# Design review: a minibinder for a polyketide cyclase

The target is a polyketide cyclase from Alphaproteobacteria.

Target sequence: MRQVKTSINIGCSPGDIWRVLMDFPAYADWNPYIEQIVGVPAPGHKLRVTFTLPNGKRKIVRPRVSKLDIRRELRWYSSGFLPGMLRSEYVIRIVSRGAMGSTFYQDQIFSGLMLPLMAGGLLANAQGGLEAMNEALKRRCEDGPEMIEAPYPEALAQPA

Starting binder: MNLDDYTEEELYELVEEEFNVALKEYGISKKKFKEMLKILYKELKKLYDKLYKKIKKGEDISREEYDLFYKIKIFIQAIEKYFKEKQ

Predicted starting complex, target first:
């Protein structure tokens, strides 16, 4: 088993951070690592998650949610086509620091038979992606959402 | 994954996409990737043969065990196809 563990202090309440994290439709506006999340973040449900890799390419995974503790923790896991080959677990946690705000923890955990052969690229990619997301989340939470007096966005003017 | 939702061709395509992602994301050379697939093929073949013997003996097999057996079969065949087409 190999893991990348990150944390960042954010000057916002757990509730404020959670609101940003659960606003899946807005991810493309701020998140350099996770472009999109589609689905219900409830235990046992599958999501469709689109990552943006460092080279600009996209990776789509369909993880299953293993834990949801509102304003505290969201956890999911995914496997490739064969279970036991490579398993990835994604964990976010928010711990209150009272009046000082919160600490946001973000971890990726890798396991499986293919791990010794792939770990270098997996860990480096996760380290860079998680750290970039941490900084972007901090900015989004502390500066607030970019609320601008813009014309109607093209996406809202186009039906699905 | 619910295997009933996919055709056999769709399952092959999912495995081939995994191969492409592994090469692109992890920066593994095609040579190292082929070496990895050869090792994996040998191990998956052992597991396939073990499960096949269990089925052939008429032992009760869970839905999960059968799904694993079928996925291993597809994965082995995808590896074989990869080596035929990339030669």
């Amino acid at each position: 088993m190999r893991q990348v563990k990150t944390s960042i202090n954010i000057g916002c309440s757990p509730g404020d951070i959670w609101r940003v994290l659960m606003d899946f439709p807005a991810y493309a506006d701020w998140n350099p690592y996770i472009e999109q999340i589609v689905g219900v973040p409830a235990p046992g449900h599958k999501l469709r998650v689109t990552f943006t890799l460092p080279n600009g390419k996209r990776k789509i995974v369909r993880p299953r949610v293993s834990k949801l503790d509102i304003r505290r923790e969201l956890r999911w896991y995914s496997s490739g086509f064969l279970p036991g080959m490579l398993r990835s677990e994604y964990v976010i946690r928010i711990v209150s620091r009272g009046a000082m705000g919160s600490t946001f923890y973000q971890d990726q955990i890798f396991s499986g038979l293919m791990l010794p052969l792939m770990a270098g690229g997996l860990l480096a990619n996760a380290q860079g992606g998680l750290e970039a997301m941490n900084e972007a989340l901090k900015r989004r939470c502390e500066d607030g959402p970019e609320m601008i007096e813009a014309p109607y966005p093209e996406a809202l003017a186009q039906p699905a | 994954m619910n295997l009933d939702d996919y055709t056999e061709e769709e399952l092959y395509e999912l495995v081939e996409e995994e191969f492409n992602v592994a090469l692109k994301e992890y920066g593994i050379s095609k040579k190292k990737f082929k070496e990895m697939l050869k090792i994996l093929y040998k191990e998956l073949k052992k597991l396939y043969d073990k499960l096949y013997k269990k089925i052939k003996k008429g032992e009760d097999i869970s839905r999960e065990e059968y799904d694993l057996f079928y996925k291993i079969k597809i994965f082995i065949q995808a590896i074989e196809k990869y080596f035929k087409e990339k030669q």

All structures and effects on binding here are computed rather than measured, reflecting how a predictive model rates each interface.

1. The first variant is Met36→Arg + Lys71→Arg. In the starting binder, Met36 on helix 2 rests against target Leu117 and Met118, and Lys71 on helix 3 against target Phe81. Predicted affinity decreases, so the starting binder remains the parent sequence. The variant has no reliable pose, and neither edit can be blamed separately.

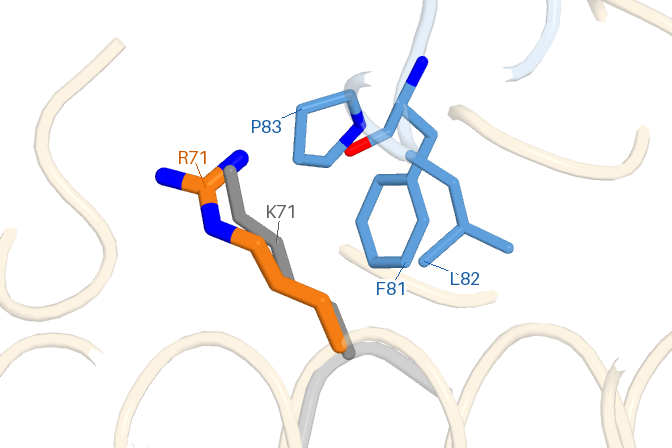
Lys71→Arg overlaid on the parent pose near target Phe81, Leu82 and Pro83, with the old side chain gray, the new one orange and target residues blue. Dashes in these pictures mark polar contacts in a single prediction; the text goes by what most predictions agree on, which may be fewer bonds.

2. Leu40→Val shortens a helix 2 side chain that touches target Met85 and Met114. The edit is expected to hurt and is dropped. No trustworthy pose emerges, but valine may be too short to reach these methionines.

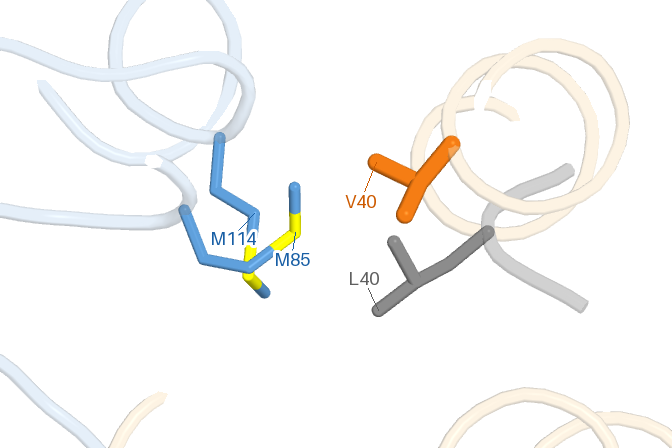
Leu40→Val beside target Met85 and Met114.

3. Phe33→Leu replaces a helix 2 ring that has no consistent contact with the target. The variant scores below the parent sequence, and its placement is uncertain. Interface contacts do not explain this; the ring might support the binder's own fold.

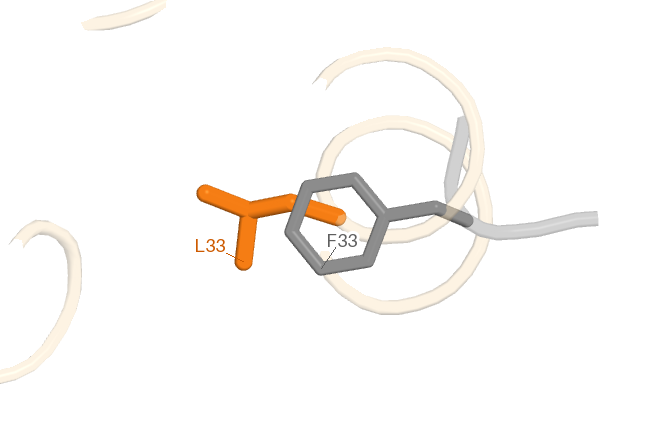
Phe33→Leu, with no target residue near enough to draw.

4. Ala22→Ile + Phe75→Tyr changes a helix 1 alanine that grazes target Met118 and a helix 3 ring lying against target Phe81 and Leu82. Predicted affinity increases, and both edits enter the parent sequence. Ile22 now packs against Met118, while Tyr75 keeps the old ring's partners. Binder Glu18 and Val21 lose their packing on target Phe81 and Lys59, respectively. Filling nonpolar space beside Met118 is a plausible benefit, although the edits are not tested separately.

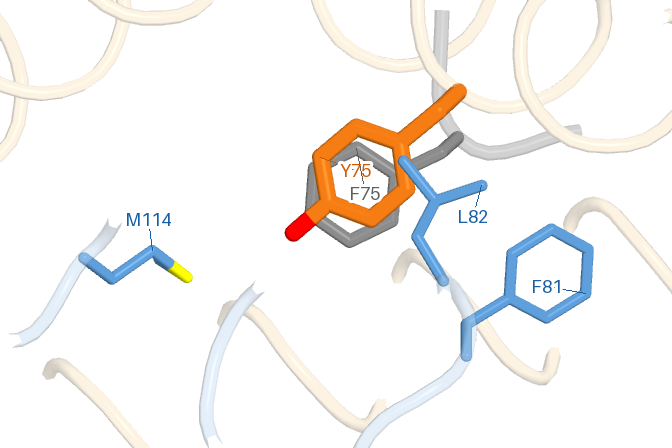
Phe75→Tyr among target Phe81, Leu82 and Met114.

5. Lys71→Ile replaces a lysine that, in the current parent sequence, both leans on target Phe81 and hydrogen-bonds to its backbone. The variant is far inferior by the score and is discarded. It cannot be placed reliably. A likely cause is that an isoleucine side chain, though suited to touching a ring, cannot donate the hydrogen bond.

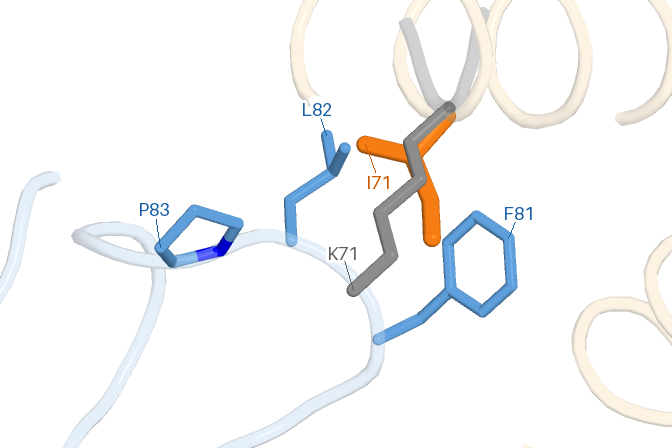
Lys71→Ile overlaid on the parent pose near target Phe81, Leu82 and Pro83.

6. Leu11→Met + Ile72→Tyr alters a helix 1 contact with target Phe81 and a marginal helix 3 contact with target Leu82. The pair is expected to hurt, and the parent sequence stands. With no dependable pose, either methionine's flexibility or tyrosine's bulk could be responsible.

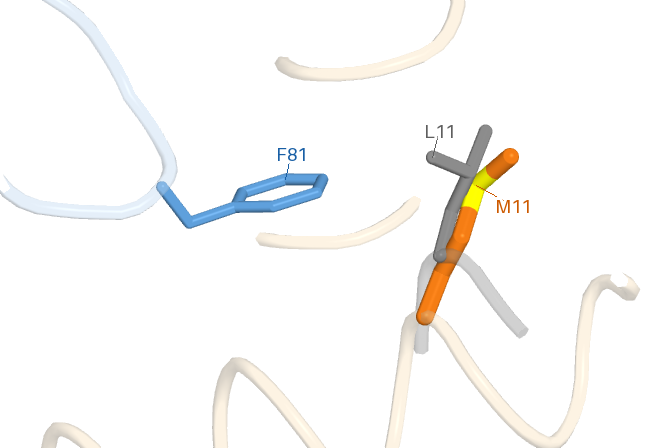
Leu11→Met next to target Phe81.

7. Glu25→Val removes a helix 1 acid that lies against target Lys59 and forms a salt bridge with it in the starting binder. Predicted affinity increases sharply, and Val25 is carried forward. It packs against target Lys57 and makes a backbone hydrogen bond to target Asn55. Binder Tyr26 also gains contact with target Leu53, and binder Lys32 with target Leu117. The compact, uncharged side chain may let this end of the helix settle more closely, which seems to matter more than charge pairing.

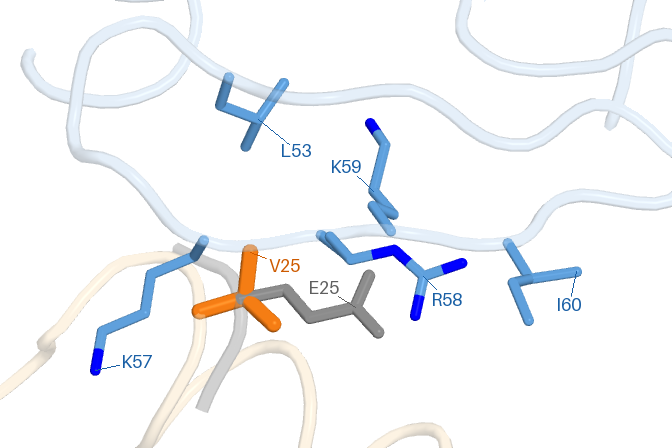
Glu25→Val alongside target Leu53, Lys57, Arg58 and Lys59.

8. In Leu11→Ile + Lys32→His, the original leucine touches target Phe81 and the lysine, on helix 2, touches target Leu117. This variant scores far below the parent sequence and is set aside. Its binding mode is unresolved. Isoleucine's branching near the backbone could fit the ring poorly, or histidine could lack lysine's reach.

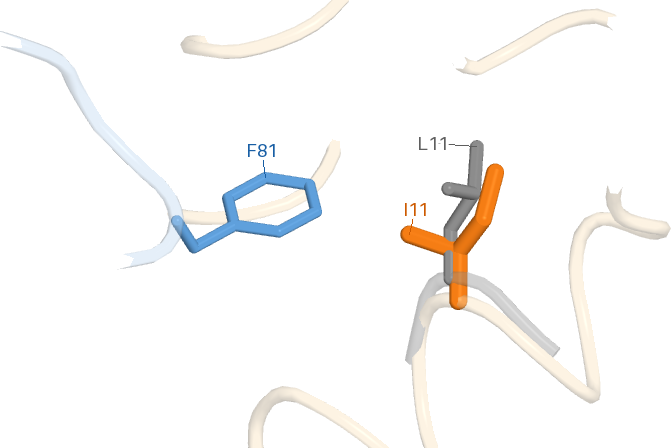
Leu11→Ile overlaid on the parent pose beside target Phe81.

9. Leu14→Phe + Tyr26→Gln edits helix 1. Leu14 touches target Phe81, while Tyr26 sits among target Leu53, Lys59, Met118, Gly121 and Leu122 and hydrogen-bonds to Lys59. Predicted affinity decreases, so neither edit is kept. Phe14 still meets Phe81, but Gln26 retains only Met118 and Leu122. Losing the broad ring that spans the target's strands and helix is the likelier cause, though it is not isolated.

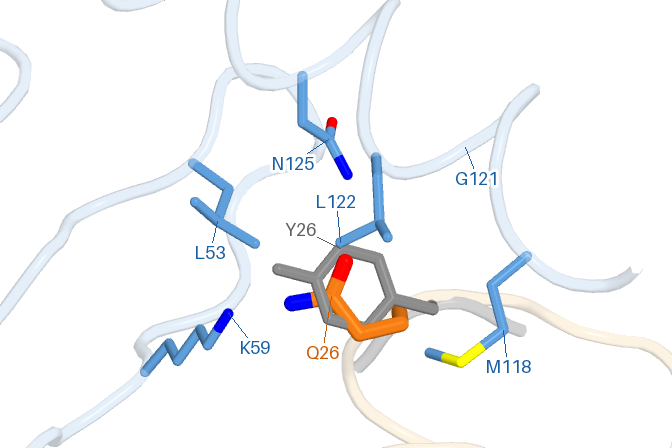
Tyr26→Gln among target Leu53, Lys59, Met118, Gly121 and Leu122.

10. Leu14→Met + Met36→Arg changes the leucine on target Phe81 and the methionine now against target Met114 and Leu117. The variant is far superior by the score and becomes the parent sequence. Met14 stays on Phe81, while Arg36 hydrogen-bonds to the backbone of target Leu113 and lies along target Pro116 and Leu117. Binder Glu18, Phe33 and Leu40 gain packing on target Phe81, Leu117 and Leu113, respectively; binder Lys32, Leu68 and Tyr75 lose theirs on target Leu117, Pro83 and Phe81. Arginine plausibly suits this spot by combining a nonpolar stem with a hydrogen-bonding tip, but Met14 may share the credit. Arg36 also appears in variant 1, so that loss probably reflects Arg71 or the different surrounding sequence.

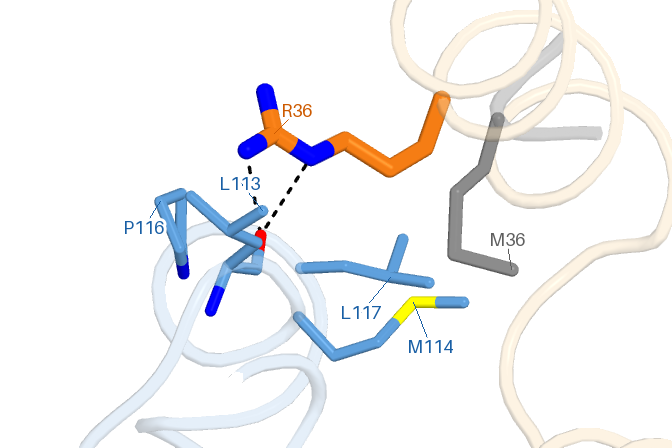
Met36→Arg near target Leu113, Met114, Pro116 and Leu117.

11. Asp4→Lys + Leu11→Gln reverses the charge of a loop residue with no regular target contact and makes a neighbour of target Phe81 polar. Predicted affinity decreases steeply, and both edits are dropped. Gln11 still reaches Phe81 and Lys4 finds no lasting partner, while binder Glu18 loses its packing on Phe81. An amide may cover the ring less well than leucine, although the charge reversal could also contribute.

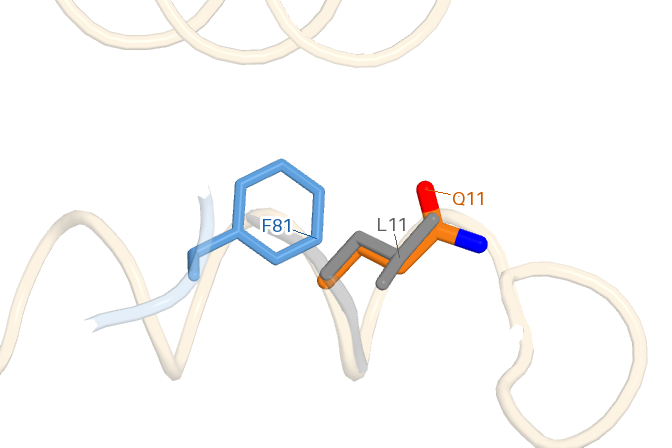
Leu11→Gln beside target Phe81, with the parent binder overlaid on the variant's pose.

12. Lys24→Asn + Tyr26→Ile replaces a helix 1 lysine that just brushes target Lys57, and the tyrosine that reaches from target Leu53 and Lys59 across to Met118 and Leu122. The pair is expected to hurt greatly and is not retained. No credible pose results. Isoleucine lacks tyrosine's length and hydroxyl, making position 26 the main suspect.

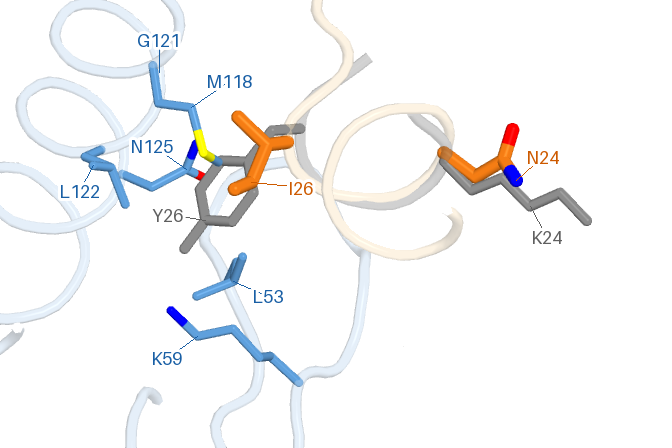
Tyr26→Ile + Lys24→Asn overlaid on the parent pose near target Leu53, Lys59, Met118 and Leu122.

13. Next is Glu18→Gln + Leu68→Met. Glu18 on helix 1 packs against target Phe81 and hydrogen-bonds to its backbone; Leu68 on helix 3 only skims target Leu82. The variant scores far below the parent sequence, which stays in place. Its contacts cannot be assigned. Neutral glutamine may accept the backbone hydrogen bond less well than glutamate, but Met68 cannot be excluded.

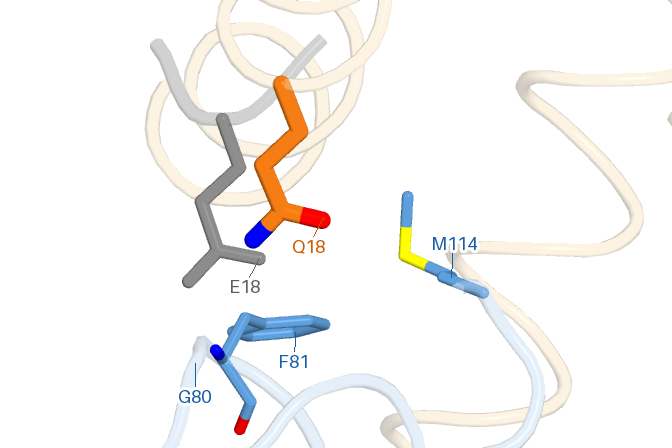
Glu18→Gln near target Gly80, Phe81 and Met114.

14. Lys24→Tyr + Tyr26→Ile puts a ring at the position grazing target Lys57 and removes the one between target Lys59 and Met118. By the score this is far inferior, and it is discarded. The pose shifts: Tyr24 makes only glancing contact with target Leu53 and Asn55, as does Ile26 with target Gly121 and Leu122. Binder Val25 loses target Asn55 and Lys57, and binder Phe33 loses target Leu117, although binder Glu18 and Tyr75 pick up target Gly80 and Phe81. A tyrosine at 24 apparently cannot stand in for Tyr26.

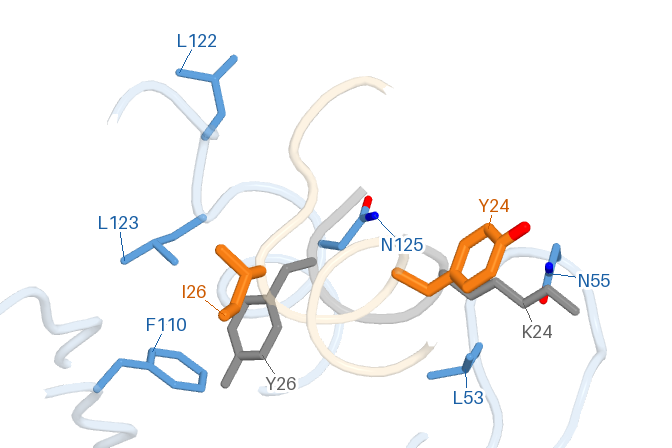
Tyr26→Ile + Lys24→Tyr near target Leu53, Asn55 and Leu122, with the parent binder overlaid on the variant's pose.

15. Glu43→Ile swaps a helix 2 acid with no persistent target contact for a nonpolar residue. Predicted affinity decreases greatly, so Glu43 stays. Ile43 has no regular partner either, leaving the result unexplained by contacts. An effect on the binder's own helix is possible.

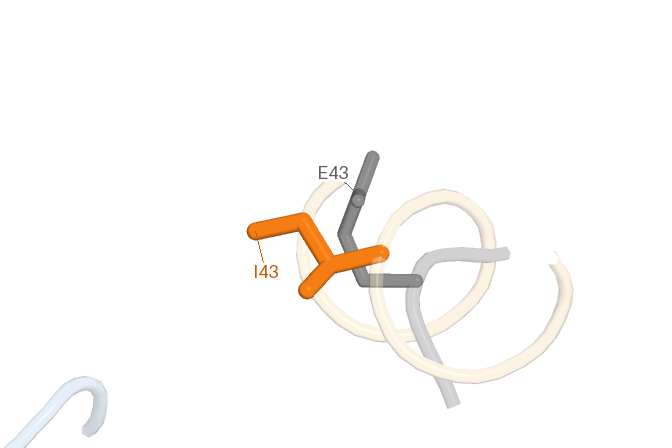
Glu43→Ile, with no target residue within drawing range.

16. Leu40→Ile + Tyr75→Phe reshapes the side chain against target Met85, Leu113 and Met114, and removes the hydroxyl from the ring against target Leu82 and Met85. Predicted affinity is essentially unchanged, and the parent sequence is retained. Both new residues keep those partners, and binder Phe33 adds target Met114. Unless the edits offset each other, the hydroxyl seems dispensable and position 40 accepts another side chain of leucine's size.

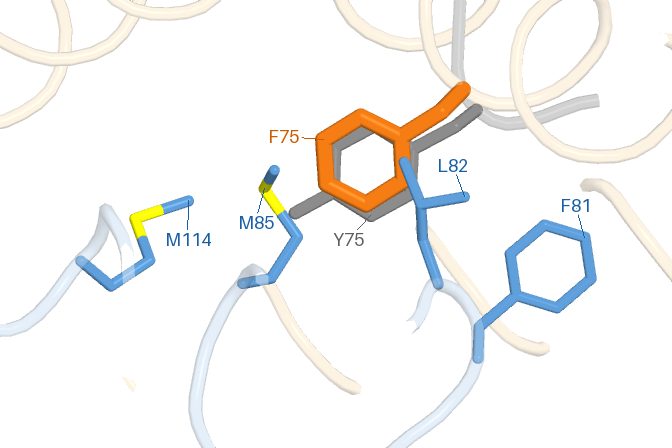
Tyr75→Phe among target Phe81, Leu82, Met85 and Met114.

17. Arg36→Val + Lys71→Leu exchanges two basic residues for nonpolar ones. Arg36 hydrogen-bonds to the target backbone at Leu113 and Lys71 at Phe81, and both also contribute packing. The variant scores far below the parent sequence and is dropped. It has no well-defined pose. Neither new side chain can form those bonds, a likely explanation that agrees with variant 5.

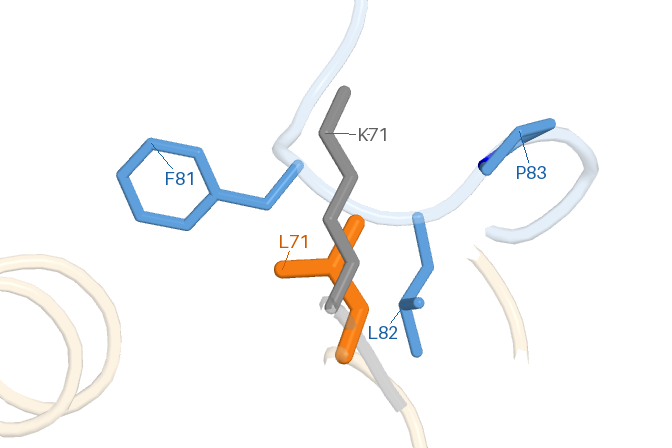
Lys71→Leu near target Phe81, Leu82 and Pro83.

18. Leu11→Ile + Val25→Lys changes the leucine on target Phe81 and the valine beside target Asn55 and Lys57. These edits are expected to hurt severely, and neither is adopted. The placement is unreliable. Lys25 could be repelled by target Lys57 and Lys59, but Ile11 also accompanies the large loss in variant 8.

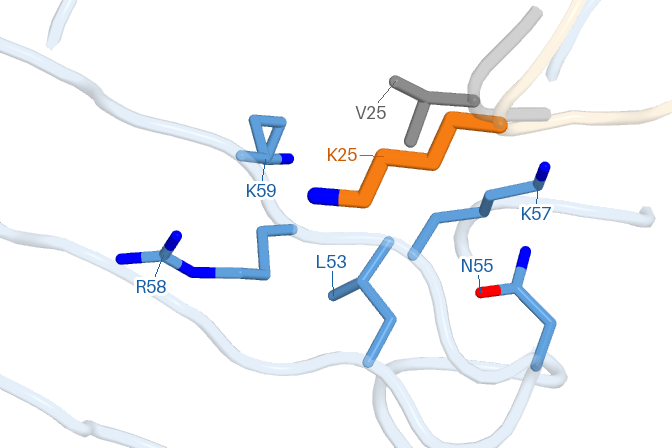
Val25→Lys overlaid on the parent pose near target Asn55, Lys57, Arg58 and Lys59.

The best design overall is variant 10, which carries Leu14→Met + Ala22→Ile + Glu25→Val + Met36→Arg + Phe75→Tyr. It scores far above the starting binder, and its interface is predicted with confidence.

Final binder: MNLDDYTEEELYEMVEEEFNVILKVYGISKKKFKERLKILYKELKKLYDKLYKKIKKGEDISREEYDLFYKIKIYIQAIEKYFKEKQ

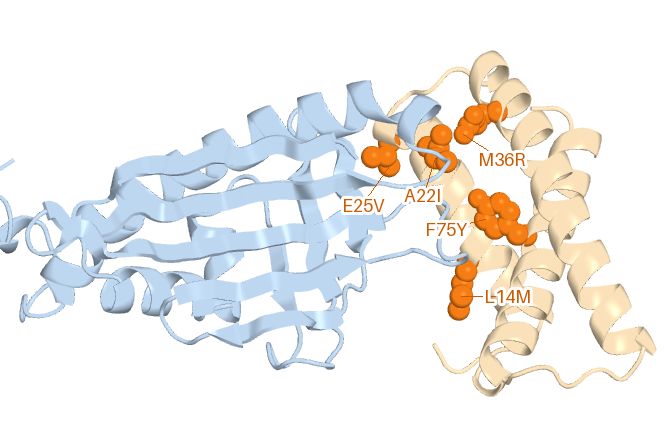
The whole final complex, with the target pale blue, the binder pale orange and side chains that differ from the start shown as orange spheres.

The predictions favor a largely nonpolar enclosure for target Phe81, supplied by binder Met1, Leu11, Met14, Val15 and Ile74. Next to it, binder Leu40, Leu44, Ile72 and Tyr75 cover the patch formed by target Leu82, Met85, Leu113 and Met114. Position 40 appears to need leucine-sized bulk, and either tyrosine or phenylalanine seems to serve at 75. Polar side chains are favored where they hydrogen-bond to the target's loop backbone: binder Glu18 and Lys71 to target Phe81, and binder Arg36 to target Leu113.

Toward the target's strands and helix, the predictions favor a nonpolar residue such as isoleucine at binder position 22, a compact uncharged valine at 25, and tyrosine at 26 to bridge target Lys59 and Met118. Single edits argue against glutamate at 25, valine at 40 and isoleucine at 71. They also disfavor leucine at 33 and isoleucine at 43, so a position without steady target contacts is not necessarily free to change. Every variant that replaces binder Leu11, Glu18 or Tyr26 scores lower too, although each of those carries a second edit.